# Reading an antibody interface on a DNA-packaging protein

The surface this binder covers is mostly helical, with aromatic and small nonpolar side chains set among charged ones and a stretch of loop alongside. It belongs to a DNA-packaging protein from Hyphomicrobiales, possibly just one domain of that protein. The binder is an antibody Fv.

Target sequence: MTNIVTIVEAKAHLNITDDADDALISSKVEAAEAFVGRWTLLPLASMATVPADLRQAVLMLTGHFYENREATLVGVSADEVPFGVWDLINPHREWSF

Starting design: VH: EVQLVESGGGLVQPGGSLRLSCAASGFLFNFYSMNWVRQAPGKGLEWVSYIDPGGSEIYYADSVKGRFTISRDNAKNSLYLQMNSLRAEDTAVYYCARAKVFLVALYFHEALGYWGQGTLVTVSS VL: DIVMTQSPLSLPVTPGEPASISCRSSQSVVNDNGFNLLDWYLQKPGQSPQLLIYLASLRDSGVPDRFSGSGSGTDFTLKISRVEAEDVGVYYCMQSYDGSTFGQGTRLEIK

The two are predicted to dock like this:
Amino acid sequence: MTNIVTIVEAKAHLNITDDADDALISSKVEAAEAFVGRWTLLPLASMATVPADLRQAVLMLTGHFYENREATLVGVSADEVPFGVWDLINPHREWSF
Amino acid sequence: EVQLVESGGGLVQPGGSLRLSCAASGFLFNFYSMNWVRQAPGKGLEWVSYIDPGGSEIYYADSVKGRFTISRDNAKNSLYLQMNSLRAEDTAVYYCARAKVFLVALYFHEALGYWGQGTLVTVSS
Amino acid sequence: DIVMTQSPLSLPVTPGEPASISCRSSQSVVNDNGFNLLDWYLQKPGQSPQLLIYLASLRDSGVPDRFSGSGSGTDFTLKISRVEAEDVGVYYCMQSYDGSTFGQGTRLEIK
Repeated sequence: MTNIVTIVEAKAHLNITDDADDALISSKVEAAEAFVGRWTLLPLASMATVPADLRQAVLMLTGHFYENREATLVGVSADEVPFGVWDLINPHREWSF
Repeated sequence: EVQLVESGGGLVQPGGSLRLSCAASGFLFNFYSMNWVRQAPGKGLEWVSYIDPGGSEIYYADSVKGRFTISRDNAKNSLYLQMNSLRAEDTAVYYCARAKVFLVALYFHEALGYWGQGTLVTVSS
Repeated sequence: DIVMTQSPLSLPVTPGEPASISCRSSQSVVNDNGFNLLDWYLQKPGQSPQLLIYLASLRDSGVPDRFSGSGSGTDFTLKISRVEAEDVGVYYCMQSYDGSTFGQGTRLEIK
């Protein structure tokens, strides 16, 4: 699957400079993109240009999943997601008007 | 804090109609699927109906299909159950339930994670 | 409709002892992704139901680790390793593979 957020962007967001966790970070980016895309009216992949606030939501959620990786190994509830992520997603449920 | 408050229950005669409401607060209502579940006095739980966040996917238990209509008003943070052609077997406490969404290995699962206190519907002549 | 059958229907338990509740579906509740669409709920006396276990084996947040779920396909089990007084209530399994169907419930009591 082609990620909307690259591994390079995610590592920059996390201040990570080595490659030791690349597979883990890629998996968290993929989970974050799937999560954000579930809540938008349009799939992220169908957008010609992913809006900056949705890109930021993916980065924030990737950081959340990475920093809490042991707590999220088995599964994560949407109710555990930082509220700031929801503020970034919510306008993109309304744009279909 | 997620809150769900049902209202509109009461006594109604067979063949009558009743409209239940569920007021939601403490979360983004338009992000979550909603359900009605009922429990006849002294009996077990019975799922009644489902509506997705946008209101486009709706399902009913066979026992209520054609008589009950689920709807939602996302602007008012409210879920509704219109009950027509009521029967004695519809007597129950009716619960409003919000989906709790889990992400597991890129798979999304919904379970009935949040429940209201219920509202009693009694269908009796 | 998928019928969910629980056993036993009544389960008296001595505090501190284990408990086991069985749930059987009339057909497989495994989806195309390999997940068992089977959840467990507890209804304590005078309360609304609460989620315990989702996807057959995963605990909801805040659920004590003495609760565990297992099984696959058509046969599922909820276990409580050491029953406590607050565990009293009626336990329900529910499938969400095709519509949603609850089992008839298992009433757990302290004897």

Numbering runs sequentially along each chain, not by an antibody convention, and binder residues are labelled heavy or light. Every structure and every effect on binding here comes from computation, with no experiment behind it. Each mutant is built on the current lead, the best design so far, and compared with it.

## 1. Heavy positions 30 and 31

Heavy Asn30 makes a backbone hydrogen bond to target Arg93, while heavy Phe31 nestles among target Trp39, Trp86, Ile89, Asn90 and Arg93. What do heavy p.Asn30Gln and p.Phe31Met together do to affinity?

They are predicted to lower it sharply, and no reliable bound arrangement emerges. Flexible methionine may be a poor substitute for a flat ring, but the paired edits cannot be judged separately.

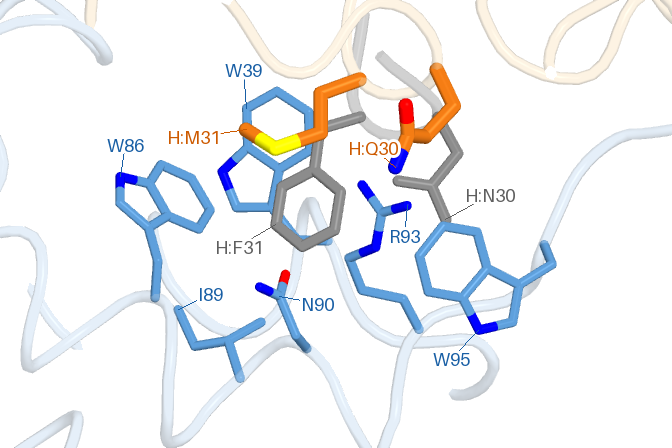
Heavy p.Asn30Gln and p.Phe31Met near target Trp39, Trp86, Ile89, Asn90 and Arg93, with old side chains gray, new ones orange and target residues blue. Only one of the repeated predictions is pictured each time, with dashes for its possible hydrogen bonds; a bond that most other predictions lack is treated as absent in the text.

## 2. Heavy positions 98 and 106

Heavy Arg98 forms a salt bridge with target Asp79, and heavy Leu106 rests against target Glu30 and Ala31. Would you expect heavy p.Arg98Asn with p.Leu106Arg to destabilise the complex?

Yes, it is likely much less stable, and the binder cannot be placed with confidence. Losing the charge pair could be responsible, as could putting a charge where leucine packed.

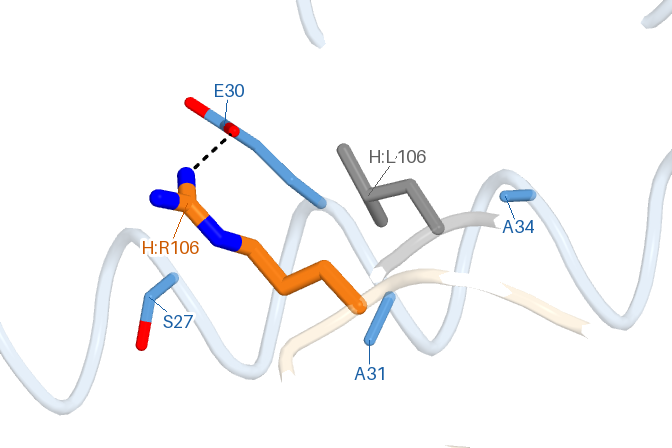
Heavy p.Leu106Arg beside target Ser27, Glu30, Ala31 and Ala34.

## 3. Heavy positions 28 and 32

Heavy Leu28 leans on target Trp86, and heavy Tyr32 on target Trp39. What is your verdict on heavy p.Leu28Pro with p.Tyr32Phe: tighter, looser or the same?

Tighter, by prediction, and this becomes the current lead. Proline keeps the Trp86 contact, phenylalanine touches target Ala78 and Trp86 as well as Trp39, and heavy Asn30 gains a hydrogen bond to target Asn90. Shedding the hydroxyl may suit this greasy patch, and proline may steady the loop, though neither edit can claim the gain alone.

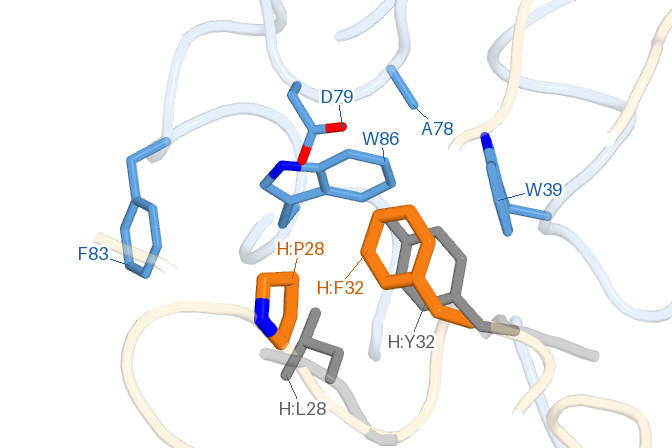
Heavy p.Leu28Pro and p.Tyr32Phe with target Trp39, Ala78, Asp79, Phe83 and Trp86.

## 4. Heavy position 103

Heavy Leu103 lies against target Ala31 and Phe35, and its backbone hydrogen-bonds to that of target Val76. Does heavy p.Leu103Gly outperform the current lead?

No, its predicted binding is far poorer, with no dependable pose. Glycine probably leaves a nonpolar hollow empty and loosens the backbone that pairs with the target loop.

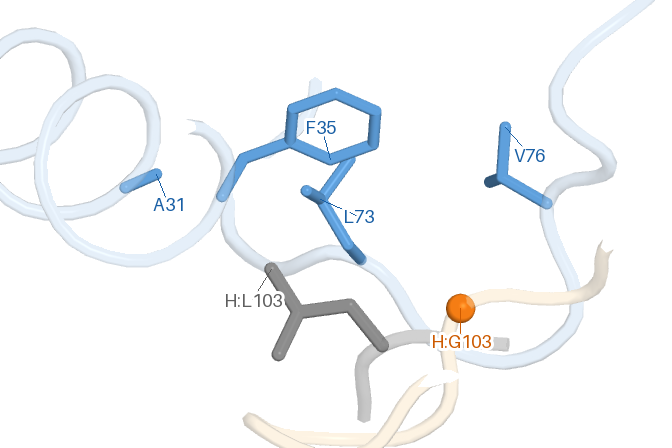
Heavy p.Leu103Gly amid target Ala31, Phe35, Leu73 and Val76.

## 5. Light position 30

Light Val30 has no lasting contact with the target. Is light p.Val30Leu predicted to bind more strongly?

No, it appears comparable and is not kept. Leucine finds no steady partner either, so its extra carbon presumably has nothing to bury against.

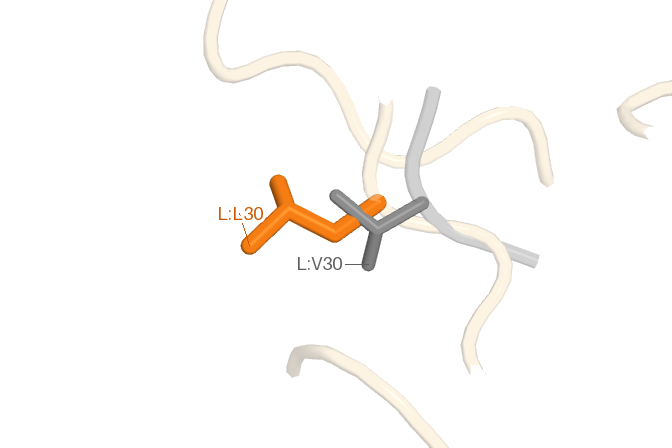
Light p.Val30Leu, with no target residue near enough to draw.

## 6. Light positions 31 and 96

Neither light Asn31 nor light Ser96 steadily touches the target. Is light p.Asn31Asp with p.Ser96Asn likely to strengthen binding?

No, the pair is probably neutral, and the current lead stays. Both new residues remain out of steady contact, which may be why even an added charge matters little.

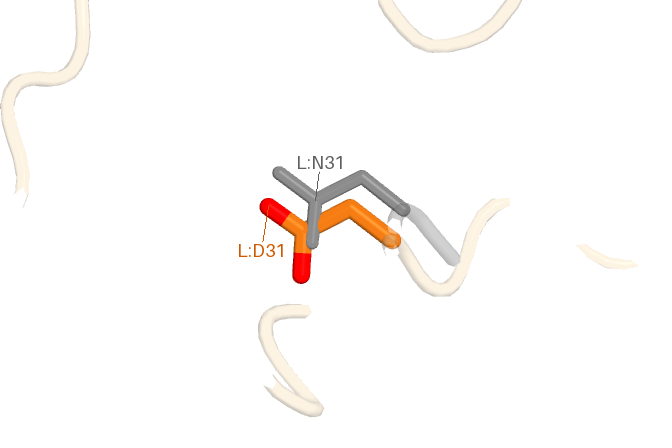
Light p.Asn31Asp, with no target residue within drawing range.

## 7. Heavy position 32

Heavy Phe32 sits against target Trp39, Ala78 and Trp86. What does heavy p.Phe32Val do to affinity?

The prediction is a steep fall, without a trustworthy bound structure. Valine is nonpolar too, but is probably too short to span a space where tyrosine and phenylalanine both reach the target.

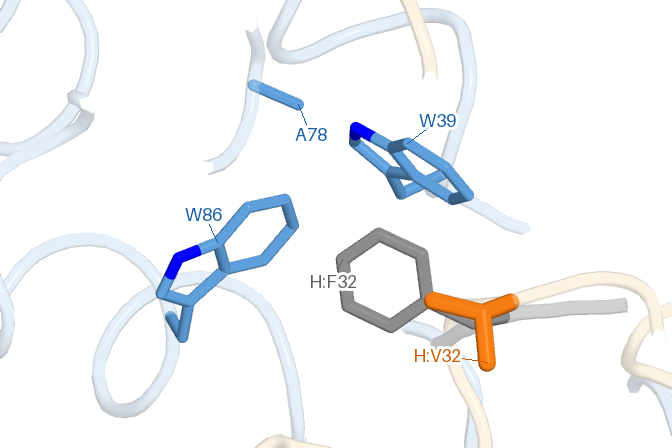
Heavy p.Phe32Val facing target Trp39, Ala78 and Trp86.

## 8. Heavy position 108

Heavy Phe108 covers target Ala34, Phe35 and Arg38. Would you expect heavy p.Phe108Gly to destabilise the complex?

Yes, the predicted loss is large, and where the binder sits becomes uncertain. Removing the ring likely uncovers this helical face, and glycine may also slacken the binder's loop.

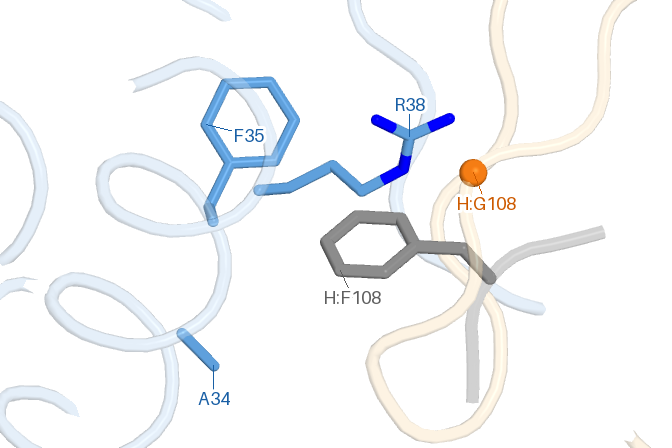
Heavy p.Phe108Gly opposite target Ala34, Phe35 and Arg38.

## 9. Heavy position 31

Heavy Phe31 occupies the cleft lined by target Trp39, Trp86, Ile89, Asn90 and Arg93. Is binding tighter, looser or the same with heavy p.Phe31Tyr?

Looser, as modelled. Tyrosine hydrogen-bonds to the backbones of target Trp86 and Asn90 and to the Asn90 side chain. However, it stops packing against Ile89 and Asn90, and heavy Asn30 loses its own bond to Asn90. The new polar contacts apparently fail to repay what they displace.

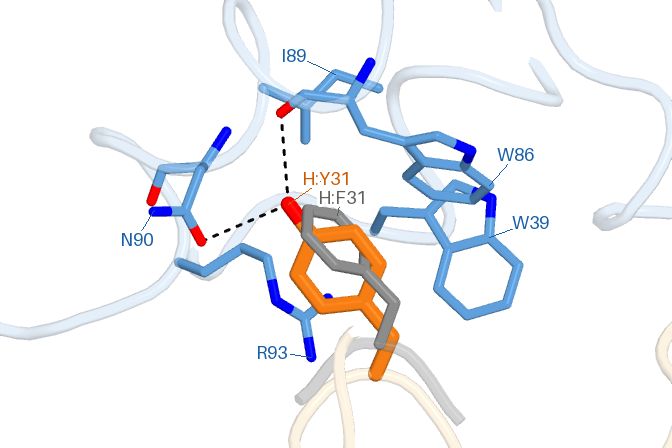
Heavy p.Phe31Tyr among target Trp39, Trp86, Ile89, Asn90 and Arg93.

## 10. Heavy position 54

Heavy Gly54 makes no consistent target contact. Does heavy p.Gly54Leu outperform the current lead?

Yes, it does in the prediction, and it takes over. Leucine settles against target Arg93. Arginine has a hydrocarbon stem beneath its charged tip, and covering that stem plausibly adds nonpolar contact.

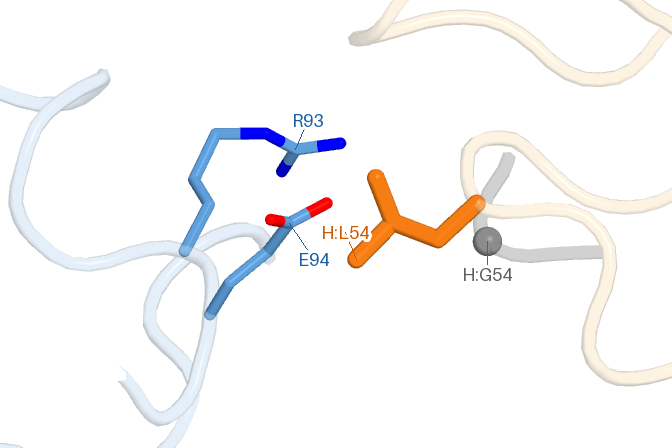
Heavy p.Gly54Leu next to target Arg93 and Glu94.

## 11. Heavy positions 101 and 103

Heavy Val101 contacts target Arg38 and Trp39, and heavy Leu103 contacts target Ala31 and Phe35. Their backbones pair with target Ala78 and Val76, respectively. Is heavy p.Val101Ile with p.Leu103Phe predicted to bind more strongly?

No, it appears comparable and is set aside. The backbone bonds survive, isoleucine trades Arg38 for packing on Ala78, and phenylalanine additionally reaches target Phe65. Meanwhile, heavy Phe32 loses target Trp86 and heavy Phe108 loses target Ala34, so gains and losses may cancel.

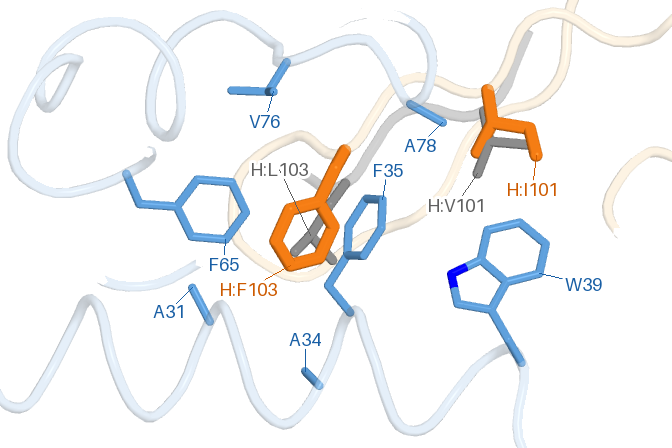
Heavy p.Val101Ile and p.Leu103Phe with target Ala31, Ala34, Phe35, Trp39, Phe65, Val76 and Ala78.

## 12. Light position 54

Light Tyr54, a framework residue, only grazes target Val74 and Gly75. Is light p.Tyr54Trp likely to strengthen binding?

No, it is probably neutral and is not adopted. Tryptophan merely brushes Val74, suggesting that the larger ring buries little at this edge.

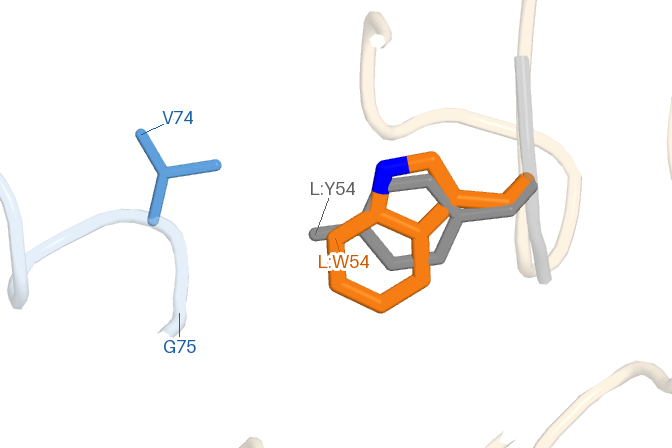
Light p.Tyr54Trp near target Val74 and Gly75.

## 13. Heavy positions 98 and 102

Heavy Arg98 pairs with target Asp79, and heavy Phe102 lies over target Ser77. What do heavy p.Arg98Met and p.Phe102Thr do to affinity?

They lower it, according to the model. Methionine holds no steady contact, and threonine touches target Gly75 instead of Ser77. The lost salt bridge is a reasonable suspect, but so is the lost ring.

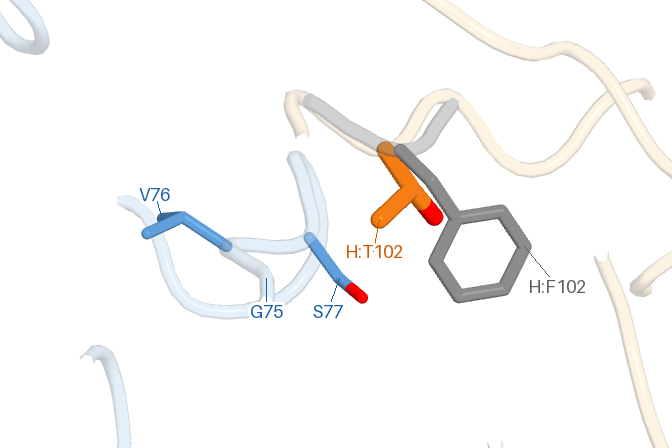
Heavy p.Phe102Thr alongside target Gly75, Val76 and Ser77.

## 14. Heavy position 102

Heavy Phe102 still rests on target Ser77. Would you expect heavy p.Phe102Tyr to destabilise the complex?

No, stability likely stays the same, and the current lead is retained. Tyrosine keeps the Ser77 contact. Its ring seems to do the same job, with room for the hydroxyl.

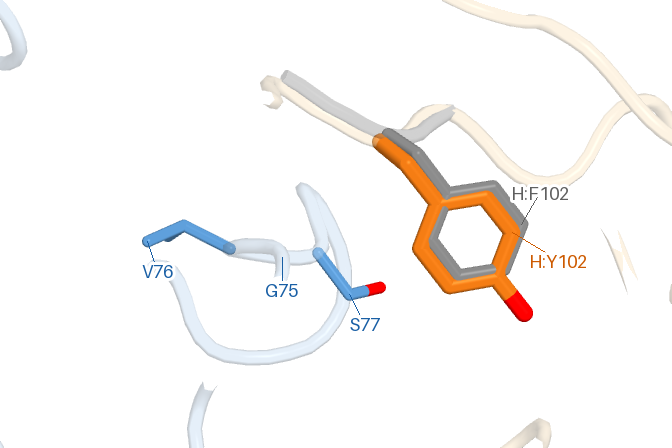
Heavy p.Phe102Tyr by target Gly75, Val76 and Ser77.

## 15. Heavy positions 102 and 104

Close to heavy Phe102 on target Ser77, heavy Val104 skims target Gly75. How do you judge heavy p.Phe102Asp with p.Val104Ile: tighter, looser or the same?

Much looser, by prediction, with no convincing placement of the binder. Replacing a ring with a small charged group may spoil packing on the target loop, although isoleucine could contribute.

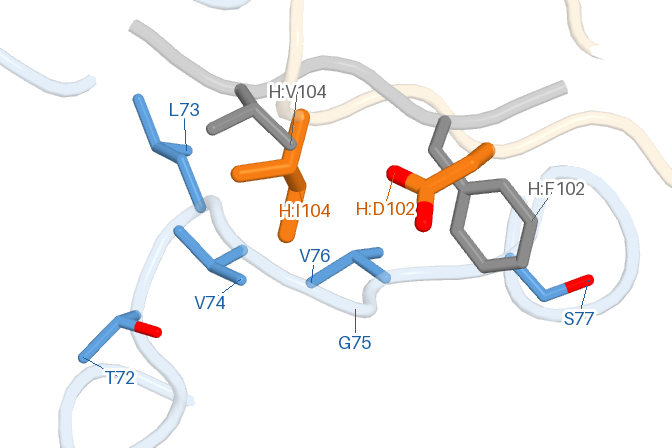
Heavy p.Phe102Asp and p.Val104Ile along the target stretch from Thr72 to Ser77.

## 16. Heavy position 30

Heavy Asn30 hydrogen-bonds to target Asn90 and makes a backbone bond to target Arg93. Does heavy p.Asn30Ile outperform the current lead?

No, it is predicted to underperform. The backbone bond persists, but isoleucine has no polar group to offer Asn90, which probably explains the decline.

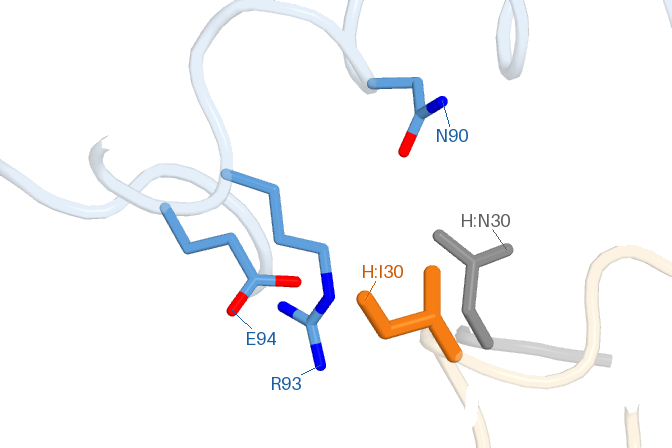
Heavy p.Asn30Ile near target Asn90, Arg93 and Glu94.

## 17. Heavy position 53

Heavy Pro53 makes only glancing contact with target Arg93. Is heavy p.Pro53Asp predicted to bind more strongly?

Yes, it appears to, and it becomes the current lead. Aspartate forms a salt bridge with Arg93, plausibly complementing the packing from neighbouring heavy Leu54.

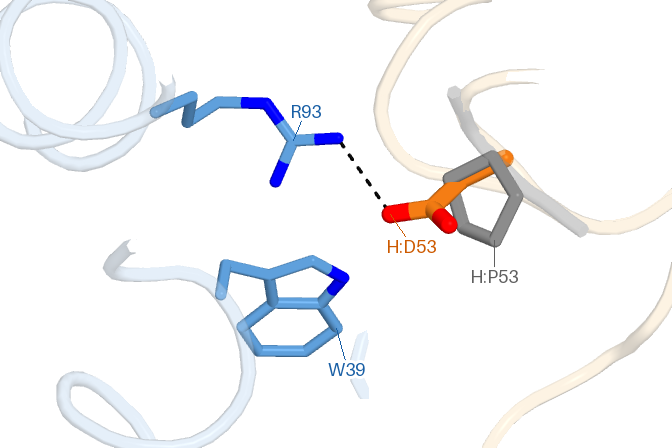
Heavy p.Pro53Asp with target Trp39 and Arg93.

## What does this target want?

The best design is mutant 17, carrying heavy p.Leu28Pro, p.Tyr32Phe, p.Pro53Asp and p.Gly54Leu. Its predicted binding is far better than that of the starting design, though confidence in the modelled interface is only moderate.

Final design: VH: EVQLVESGGGLVQPGGSLRLSCAASGFPFNFFSMNWVRQAPGKGLEWVSYIDDLGSEIYYADSVKGRFTISRDNAKNSLYLQMNSLRAEDTAVYYCARAKVFLVALYFHEALGYWGQGTLVTVSS VL: DIVMTQSPLSLPVTPGEPASISCRSSQSVVNDNGFNLLDWYLQKPGQSPQLLIYLASLRDSGVPDRFSGSGSGTDFTLKISRVEAEDVGVYYCMQSYDGSTFGQGTRLEIK

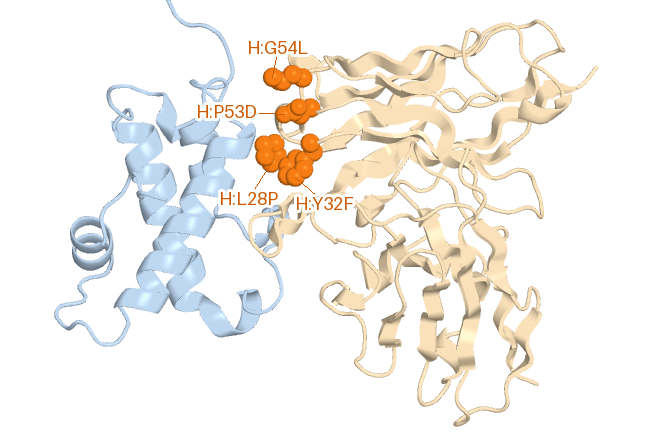
The whole final complex, with the target pale blue, the binder pale orange and side chains that differ from the start as orange spheres.

The predictions favor phenylalanine at heavy 31 and 32, in the patch around target Trp39 and Trp86, with proline at heavy 28 supported only in combination. Around target Asn90 and Arg93, they favor asparagine at heavy 30 for hydrogen bonding, aspartate at heavy 53 for charge pairing and leucine at heavy 54 for packing.

Across target Ala31 to Arg38, they favor nonpolar bulk at heavy 103 and 108. Along the target loop, either phenylalanine or tyrosine serves at heavy 102, and heavy 101 and 103 supply backbone pairing. The modelled salt bridges from heavy Arg98 to target Asp79 and from heavy Glu110 to target Arg38 look worth preserving, although neither is tested in isolation.

The predictions argue against shrinking the large nonpolar side chains, adding a hydroxyl at heavy 31 or making heavy 30 nonpolar. The light-chain edits tried, all at or beyond the edge of the interface, offer no predicted gain.